User: What is the target?

Model: It is a DUF4357 domain-containing protein from Paenibacillaceae, possibly just one domain of it.

User: Here are the sequences.

Target: MLTIKAKLKPAPQSNLTANIFLNDATGVYDSSAGIYERVVLLPGSILAKHDTKGWIYRDLESLVRSEHVEKIGNQYKVLKPIVGSTSGTAAAVLGEGVVPNGFDEWKLATGKSINESGER

Starting minibinder, 71 residues: SDFVKEFLKIFKELESEEFKKNGSVDVSKVIKEAFLKTVEKYGSSDDSKSFLIFVFDNGPKNYDELVKLIQ

The two are predicted to dock like this:
């Protein structure tokens, strides 16, 4: 079976203006970016707990080591911009055990999802 | 794999049923339902969850696109 994992990584550049929101996270969605560079998570964003055996954990711990993310209790706080796929970033925000469609979960300022807005 | 084959089979069945009932298909819903039914038979794993994320991120619009995505 083909196995593709979300790959959260340092953003190559930052955008200052959030256009999508999910819980206590803010991001920049760019429909023209490649699938794994489509959402930048902005500093101040809070990411949920992830199981140490879970599929996102290694990315988050690598980002802690590079000081892009800070572990605070059972959550993570984004310190410097990080980037991933639309659904991978949504999973990071929502937590272990959630396998979301990020195009339905990420909300624009209007309160509509990316899918509902037609922005996909 | 047997997981992916079953997922494709169930997706096709649910896509057809939804089209018959509604005249259109909410593909995100059908993907999620097909995944859950497949998990009932085979269990879930990090590999199957990553597969679902991959499918959502690529956004296939129908069975033919899903097959092309997976090969």
């Amino acid at each position: 079976m083909l196995t593709i994992k979300a790959k959260l990584k340092p953003a190559p550049q930052s955008n200052l203006t959030a256009n999508i929101f999910l819980n206590d996270a803010t991001g920049v969605y760019d429909s023209s970016a490649g699938i794994y560079e489509r959402v930048v998570l902005l500093p101040g964003s809070i990411l949920a707990k992830h199981d140490t055996k879970g599929w996102i954990y290694r990315d988050l711990e690598s980002l802690v080591r590079s000081e892009h993310v800070e572990k605070i209790g059972n959550q993570y706080k984004v310190l410097k911009p990080i980037v991933g796929s639309t659904s991978g970033t949504a999973a990071a925000v929502l937590g272990e055990g959630v396998v979301p469609n990020g195009f339905d979960e990420w909300k624009l300022a209007t309160g509509k999802s990316i899918n509902e807005s037609g922005e996909r | 794999s047997d997981f992916v084959k079953e997922f494709l089979k169930i997706f096709k069945e649910l896509e057809s049923e939804e089209f018959k009932k509604n005249g259109s298909v909410d593909v995100s819903k059908v993907i999620k339902e097909a995944f859950l039914k497949t998990v009932e038979k085979y269990g879930s794993s990090d590999d199957s969850k990553s597969f679902l994320i991959f499918v959502f991120d690529n956004g296939p619009k129908n069975y033919d696109e899903l097959v092309k995505l997976i090969q």

Where is the site?

Model: The binder's third helix lies against a target surface that includes Leu2, Ile4, Trp55, Ser85, Ser87 and the loop from Val99 to Asn101. All structures and binding outcomes here are computed, not measured. Edited residues are always the binder's.

User: Ile53 touches target Trp55, Ser87 and Val99. Is Ile53→Met predicted to make the binder stick better?

Model: Yes, predicted binding improves, and the edit is kept. Met53 retains those contacts and adds target Gly88, probably because its longer, flexible chain fits further in.

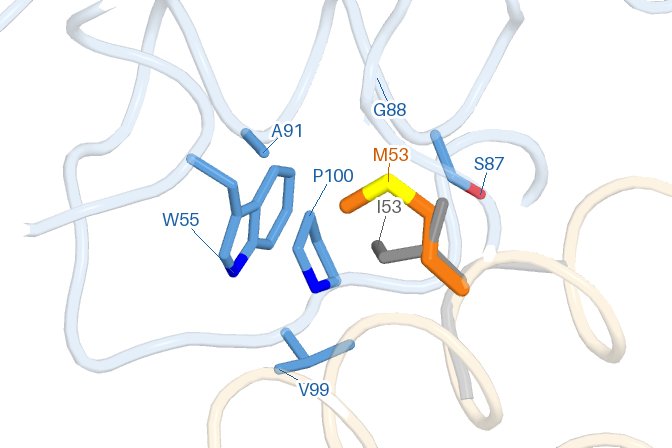
Ile53→Met near target Trp55, Ser87, Gly88 and Val99, with the old side chain gray, the new orange and target residues blue. Throughout, dashed lines are the polar contacts of just the one model drawn; a bond that most other predictions lack is treated as absent in the text.

User: Ser50 now grazes target Thr3, Ile4 and Trp55, while Phe56 contacts Val99, Pro100 and Asn101. Does Ser50→Lys + Phe56→Tyr compromise predicted binding relative to the best design so far?

Model: No, it is a predicted improvement, and both edits carry forward. Lys50 rests on target Ala6 and Trp55, despite Arg58's like charge nearby. Tyr56 keeps Pro100 and Asn101, and binder Asp46 gains a hydrogen bond to target Trp55's backbone. Closer packing around Trp55 may help, but neither edit is isolated.

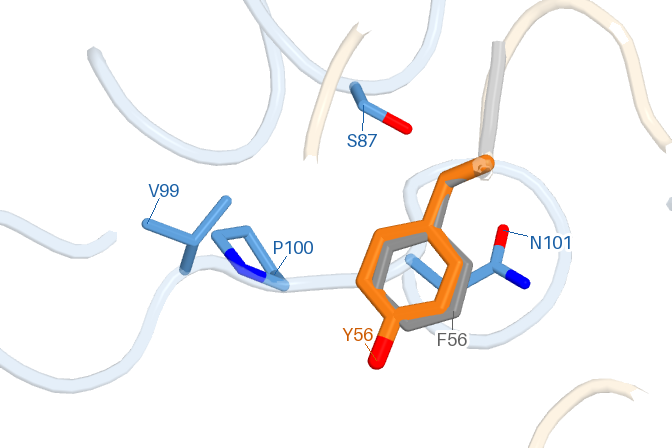
Phe56→Tyr beside target Val99, Pro100 and Asn101.

User: Binder Asp2, Ile31 and Phe35 make no steady target contact. How does Asp2→Lys + Ile31→Ala + Phe35→Tyr alter recognition?

Model: Predicted recognition improves, so all three stay. None contacts the target steadily, though binder Phe51 now reaches target Leu2. The contacts leave the gain largely unexplained.

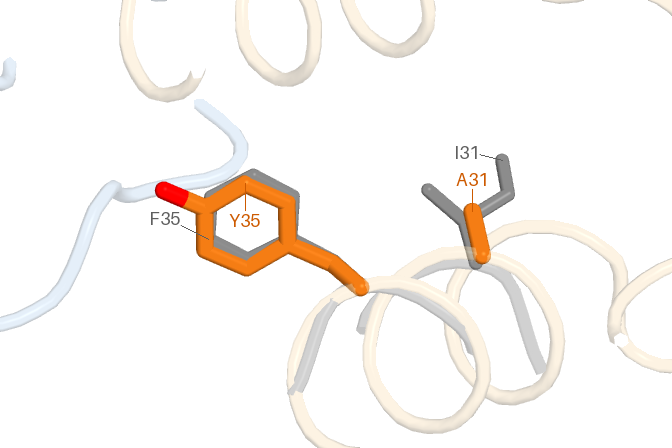
Phe35→Tyr and Ile31→Ala, with no target residue close enough to draw.

User: Lys50 touches target Ile4 and Trp55, Phe54 touches Leu2 and Ile4, and Asp57 hydrogen-bonds to Ser85 and Ser87. Does Lys50→Arg + Phe54→Tyr + Asp57→Glu strengthen modelled binding?

Model: No, it is predicted to be far worse. Arg50 and Tyr54 add contacts, and Glu57 forms a salt bridge with target Arg38, but the serine bonds disappear, as do binder Asp46's polar contacts. Those losses may outweigh the gains.

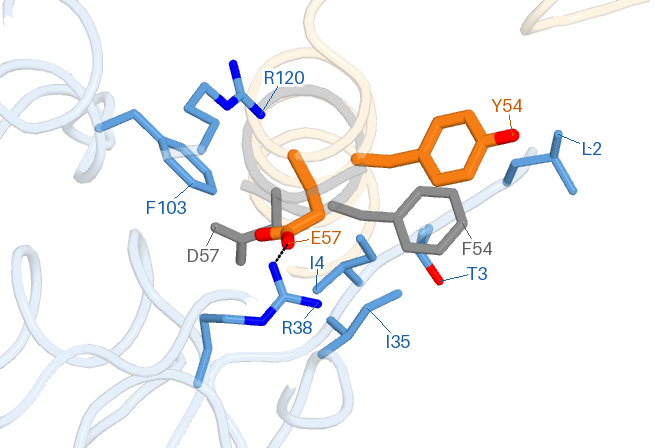
Asp57→Glu and Phe54→Tyr near target Leu2, Ile4, Ile35 and Arg38.

User: Met53 sits against target Trp55, Ser87, Ala91 and Val99, Tyr56 against Pro100 and Asn101, and Lys50 against Ile4 and Trp55. Does Lys50→Ile + Met53→Ser + Tyr56→Gln compromise binding?

Model: Yes, severely, in the prediction. Ile50 keeps both partners, but Ser53 reaches only Trp55, and Gln56 loses Pro100 while hydrogen-bonding to Asn101. Lost nonpolar packing is a plausible cause.

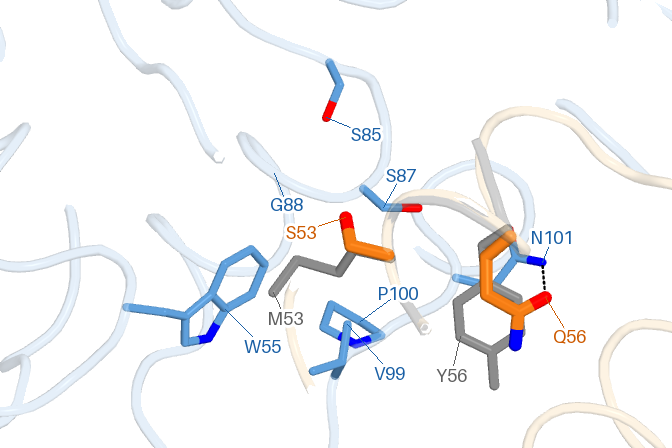
Tyr56→Gln and Met53→Ser near target Trp55, Val99, Pro100 and Asn101.

User: Asp46 touches target Gly54 and Trp55, hydrogen-bonds to Trp55's backbone and forms a salt bridge with Arg58. How does Asp46→Ser alter recognition?

Model: Predicted recognition is essentially unchanged, and Asp46 stays. Serine preserves the backbone hydrogen bond without the salt bridge, suggesting the charge is dispensable.

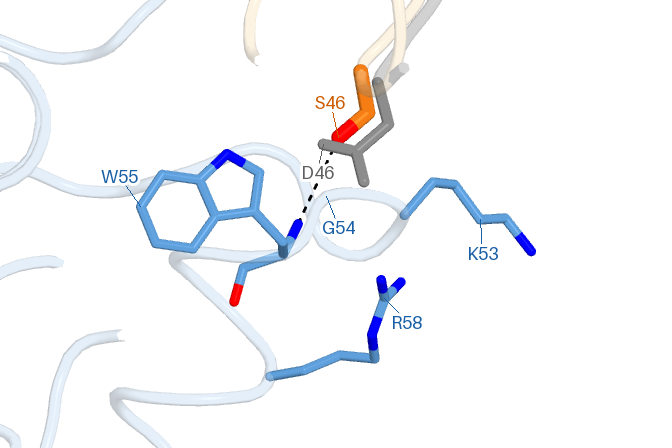
Asp46→Ser beside target Gly54, Trp55 and Arg58.

User: Ser28 hydrogen-bonds to target Asn101, and Lys49 leans on Val99. Does Ser28→Leu + Lys49→Trp make the binder stick better?

Model: No, predicted binding is much worse. Trp49 spreads across target Trp55, Ile56, Ala91, Val99 and Pro100, but Leu28 cannot make the hydrogen bond, and binder Met53 loses Ala91. The missing bond or crowding by tryptophan could be responsible.

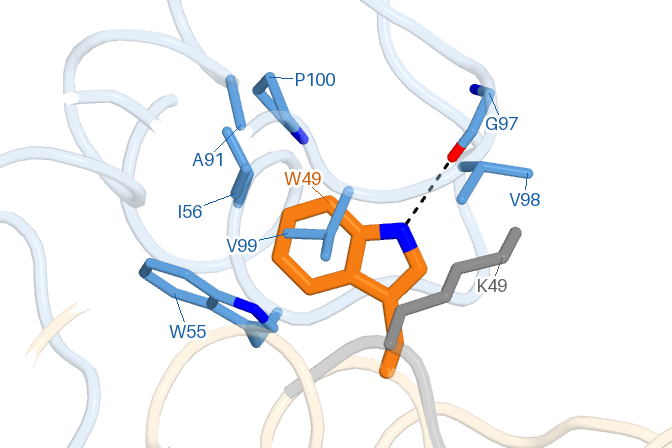
Lys49→Trp among target Trp55, Ile56, Ala91, Val99 and Pro100.

User: Tyr56 lies against target Pro100 and Asn101. Does Tyr56→Leu alone compromise binding?

Model: Yes, the predicted loss is large. Leu56 keeps Asn101 and its backbone hydrogen bond to target Arg120, but loses Pro100. Aromatic rings stack well on proline, which leucine probably cannot imitate.

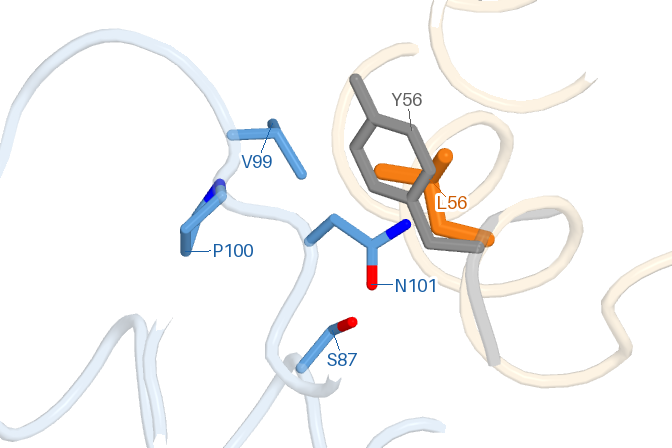
Tyr56→Leu beside target Pro100 and Asn101.

User: Met53 occupies the patch around target Trp55 and Val99, and Tyr56 covers Pro100. How does Met53→Asp + Tyr56→Leu alter recognition?

Model: Predicted recognition worsens sharply, and no reliable binding arrangement emerges. Leu56 is already costly alone, and burying a charge in a largely nonpolar patch probably adds to that.

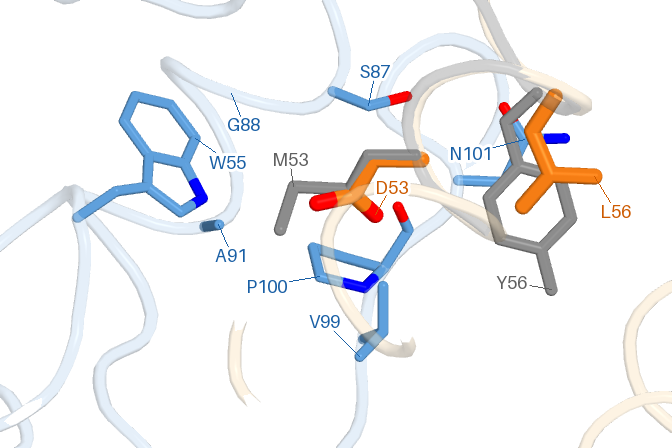
Tyr56→Leu and Met53→Asp, overlaid on the earlier design's pose near target Trp55, Val99 and Pro100.

User: Asp46 bonds to target Trp55's backbone and pairs with Arg58. Does Asp46→Leu improve binding?

Model: No, predicted binding falls steeply. Leu46 touches Trp55 but makes neither polar interaction. Since serine is tolerated, the likely problem is the lost hydrogen bond or the added nonpolar bulk.

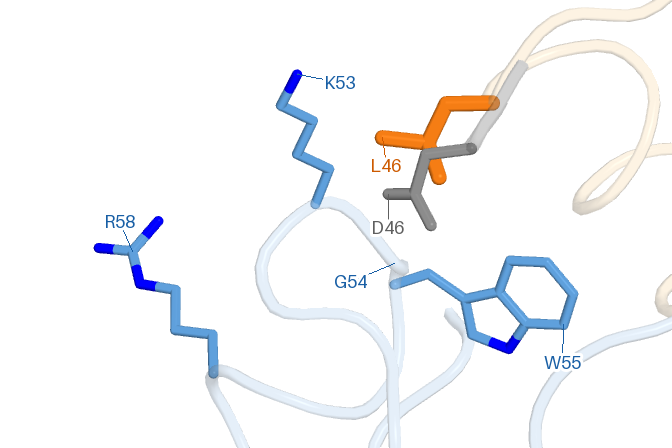
Asp46→Leu beside target Gly54, Trp55 and Arg58.

User: Lys49 contacts target Val99, Phe51 contacts Leu2 and Ile4, and Tyr56 contacts Pro100 and Asn101. Does Lys49→Gln + Phe51→Ser + Tyr56→Arg compromise binding?

Model: Yes, it is predicted to be far worse, with no dependable placement on the target. Removing two aromatic rings plausibly strips away needed packing, though the edits cannot be separated.

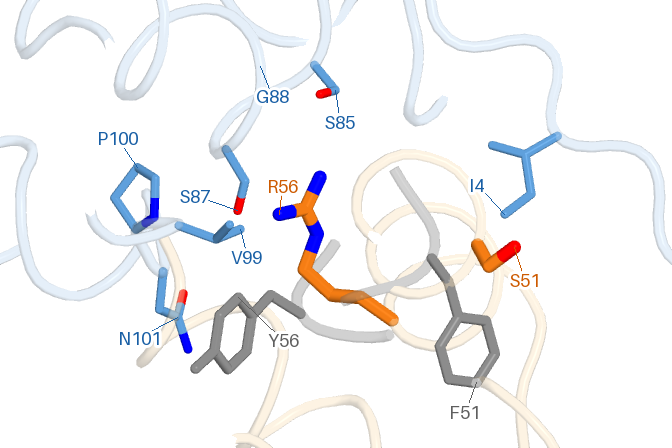
Tyr56→Arg and Phe51→Ser, overlaid on the earlier design's pose near target Ile4, Pro100 and Asn101.

User: With Tyr56 resting on target Pro100 and Asn101, how does Tyr56→Met alter recognition?

Model: Modelled recognition worsens greatly. Met56 keeps Asn101 but loses Pro100, as leucine does, and binder Asp57 loses its backbone bond to target Arg120. Hydrophobicity without a ring seems insufficient.

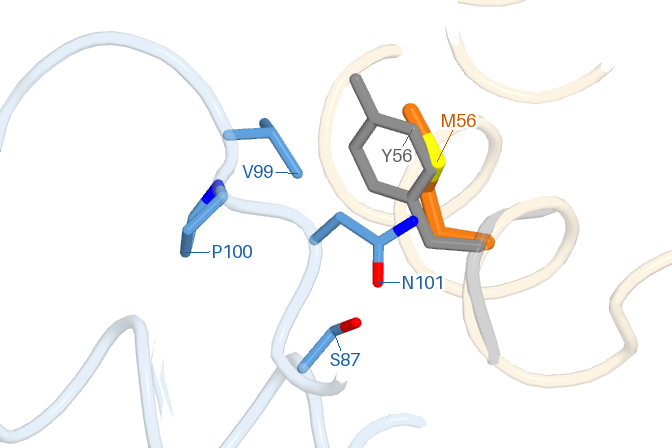
Tyr56→Met beside target Pro100 and Asn101.

User: Glu6, in the binder's first helix, has no steady target contact. Does Glu6→Ser make it stick better?

Model: No, predicted binding stays roughly where it was, and Glu6 remains. Serine also stays off the interface, which probably explains the indifference.

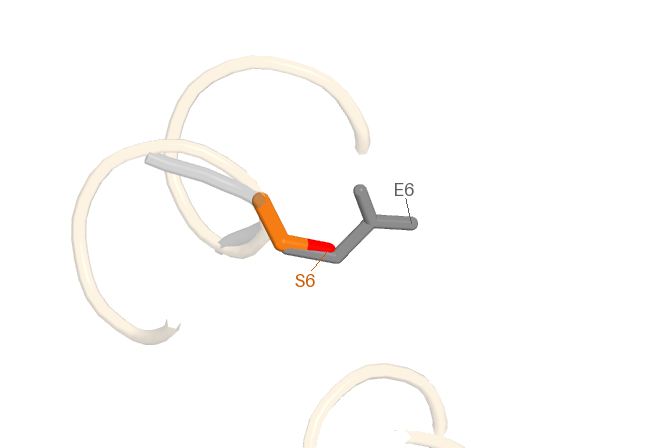
Glu6→Ser, with no target residue close enough to draw.

User: Ile70, in the binder's fourth helix, touches target Leu2. Does Ile70→Val compromise binding?

Model: No, it roughly matches the best design so far in the prediction, and Ile70 stays. Valine still reaches Leu2, so the extra carbon seems unimportant.

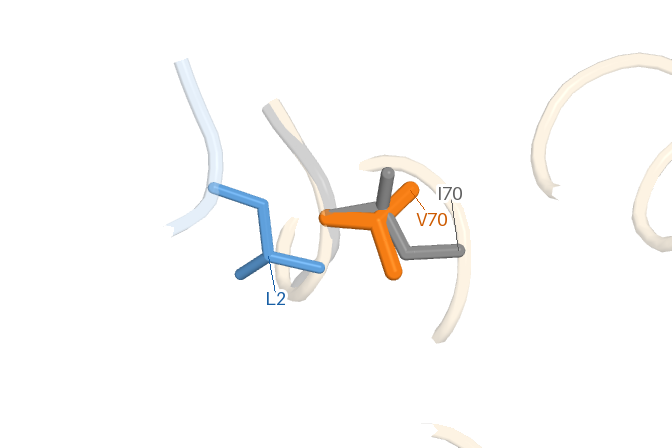
Ile70→Val beside target Leu2.

User: Asp57 bonds to target Ser85 and Ser87, while Gly59, in a binder loop, brushes target Arg120. How does Asp57→Asn + Gly59→Asn alter recognition?

Model: Predicted recognition is far worse, and the complex has no trustworthy arrangement. An amide may replace the carboxylate poorly at the serines, or the loop may need glycine's flexibility.

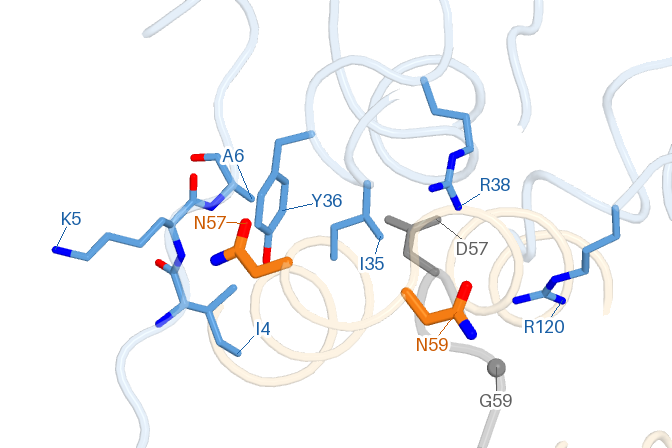
Asp57→Asn and Gly59→Asn, overlaid on the earlier design's pose near target Ile35, Arg38 and Arg120.

User: Met53 contacts target Trp55, Ser87, Ala91 and Val99, and Gly59 skims Arg120. Does Met53→Tyr + Gly59→Glu strengthen binding?

Model: No, it weakens predicted binding. Tyr53 trades Trp55 for Pro100. Glu59 forms a salt bridge with target Arg120, but binder Tyr56 and Asp57 lose their backbone bonds to it. Either edit may shift the helix unfavorably.

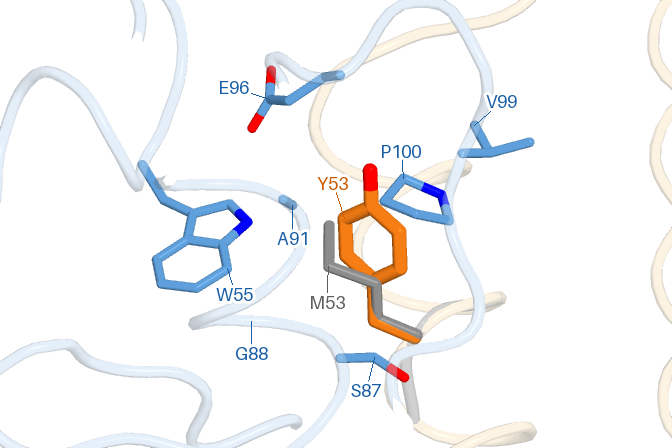
Met53→Tyr among target Trp55, Ser87, Ala91, Val99 and Pro100.

User: Ser28 bonds to target Asn101, Leu52 touches Val99, and Phe54 touches Leu2 and Ile4. Does Ser28→Trp + Leu52→Ala + Phe54→Tyr compromise binding?

Model: Yes, the predicted drop is large. Trp28 meets target Arg120 instead of Asn101, Ala52 hardly reaches Val99, and Tyr54 exchanges Leu2 for Ile35 and Tyr36. Binder Met53 also loses Val99, so several losses may add up.

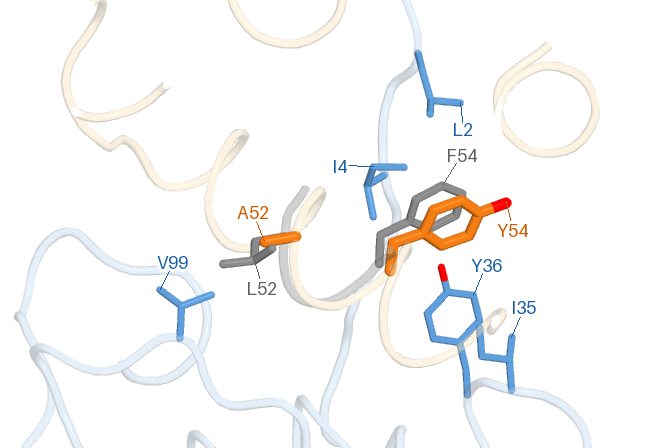
Phe54→Tyr and Leu52→Ala near target Leu2, Ile4, Ile35, Tyr36 and Val99.

User: Leu52 rests on target Val99. How does Leu52→Phe alter recognition?

Model: Predicted recognition worsens. Phe52 still touches Val99, and binder Phe54 gains target Ile35, so the contacts do not explain the decline.

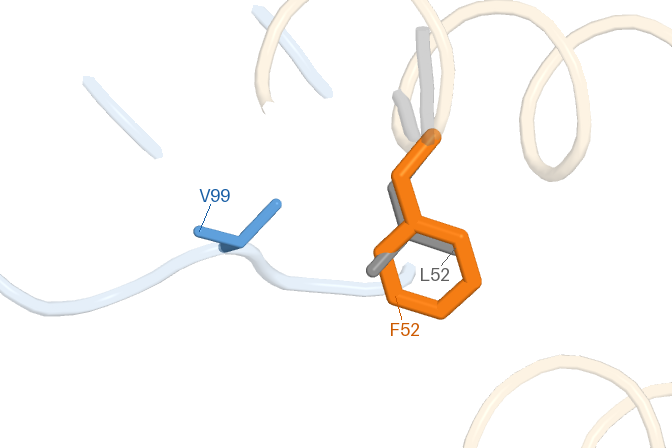
Leu52→Phe beside target Val99.

User: Which design comes out best overall?

Model: It is the one from the third trial, carrying Asp2→Lys + Ile31→Ala + Phe35→Tyr + Ser50→Lys + Ile53→Met + Phe56→Tyr. Its predicted binding is far better than the start's, with a confidently modelled interface.

Final sequence: SKFVKEFLKIFKELESEEFKKNGSVDVSKVAKEAYLKTVEKYGSSDDSKKFLMFVYDNGPKNYDELVKLIQ

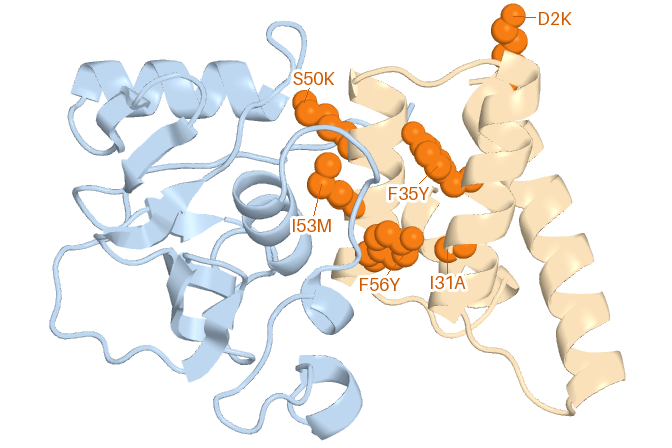
The final complex, with the target pale blue, the binder pale orange and side chains that differ from the start as orange spheres.

User: What does this target want from a binder?

Model: The predictions favor an interface carried by the binder's third helix, with flexible, nonpolar methionine at 53 between target Trp55 and Val99, an aromatic ring at 56 on Pro100, leucine at 52 on Val99, and a small hydrogen-bonding residue at 46 for Trp55's backbone.

With less certainty, since these change only in combination, they favor keeping binder Asp57 on target Ser85 and Ser87, binder Ser28 on target Asn101, binder Phe51 and Phe54 on target Leu2 and Ile4, and the binder's lysines at 49 and 50.

They disfavor nonaromatic residues at 56, leucine at 46, phenylalanine at 52 and probably small polar residues at 53. They also argue against trading existing hydrogen bonds for extra bulk or new salt bridges.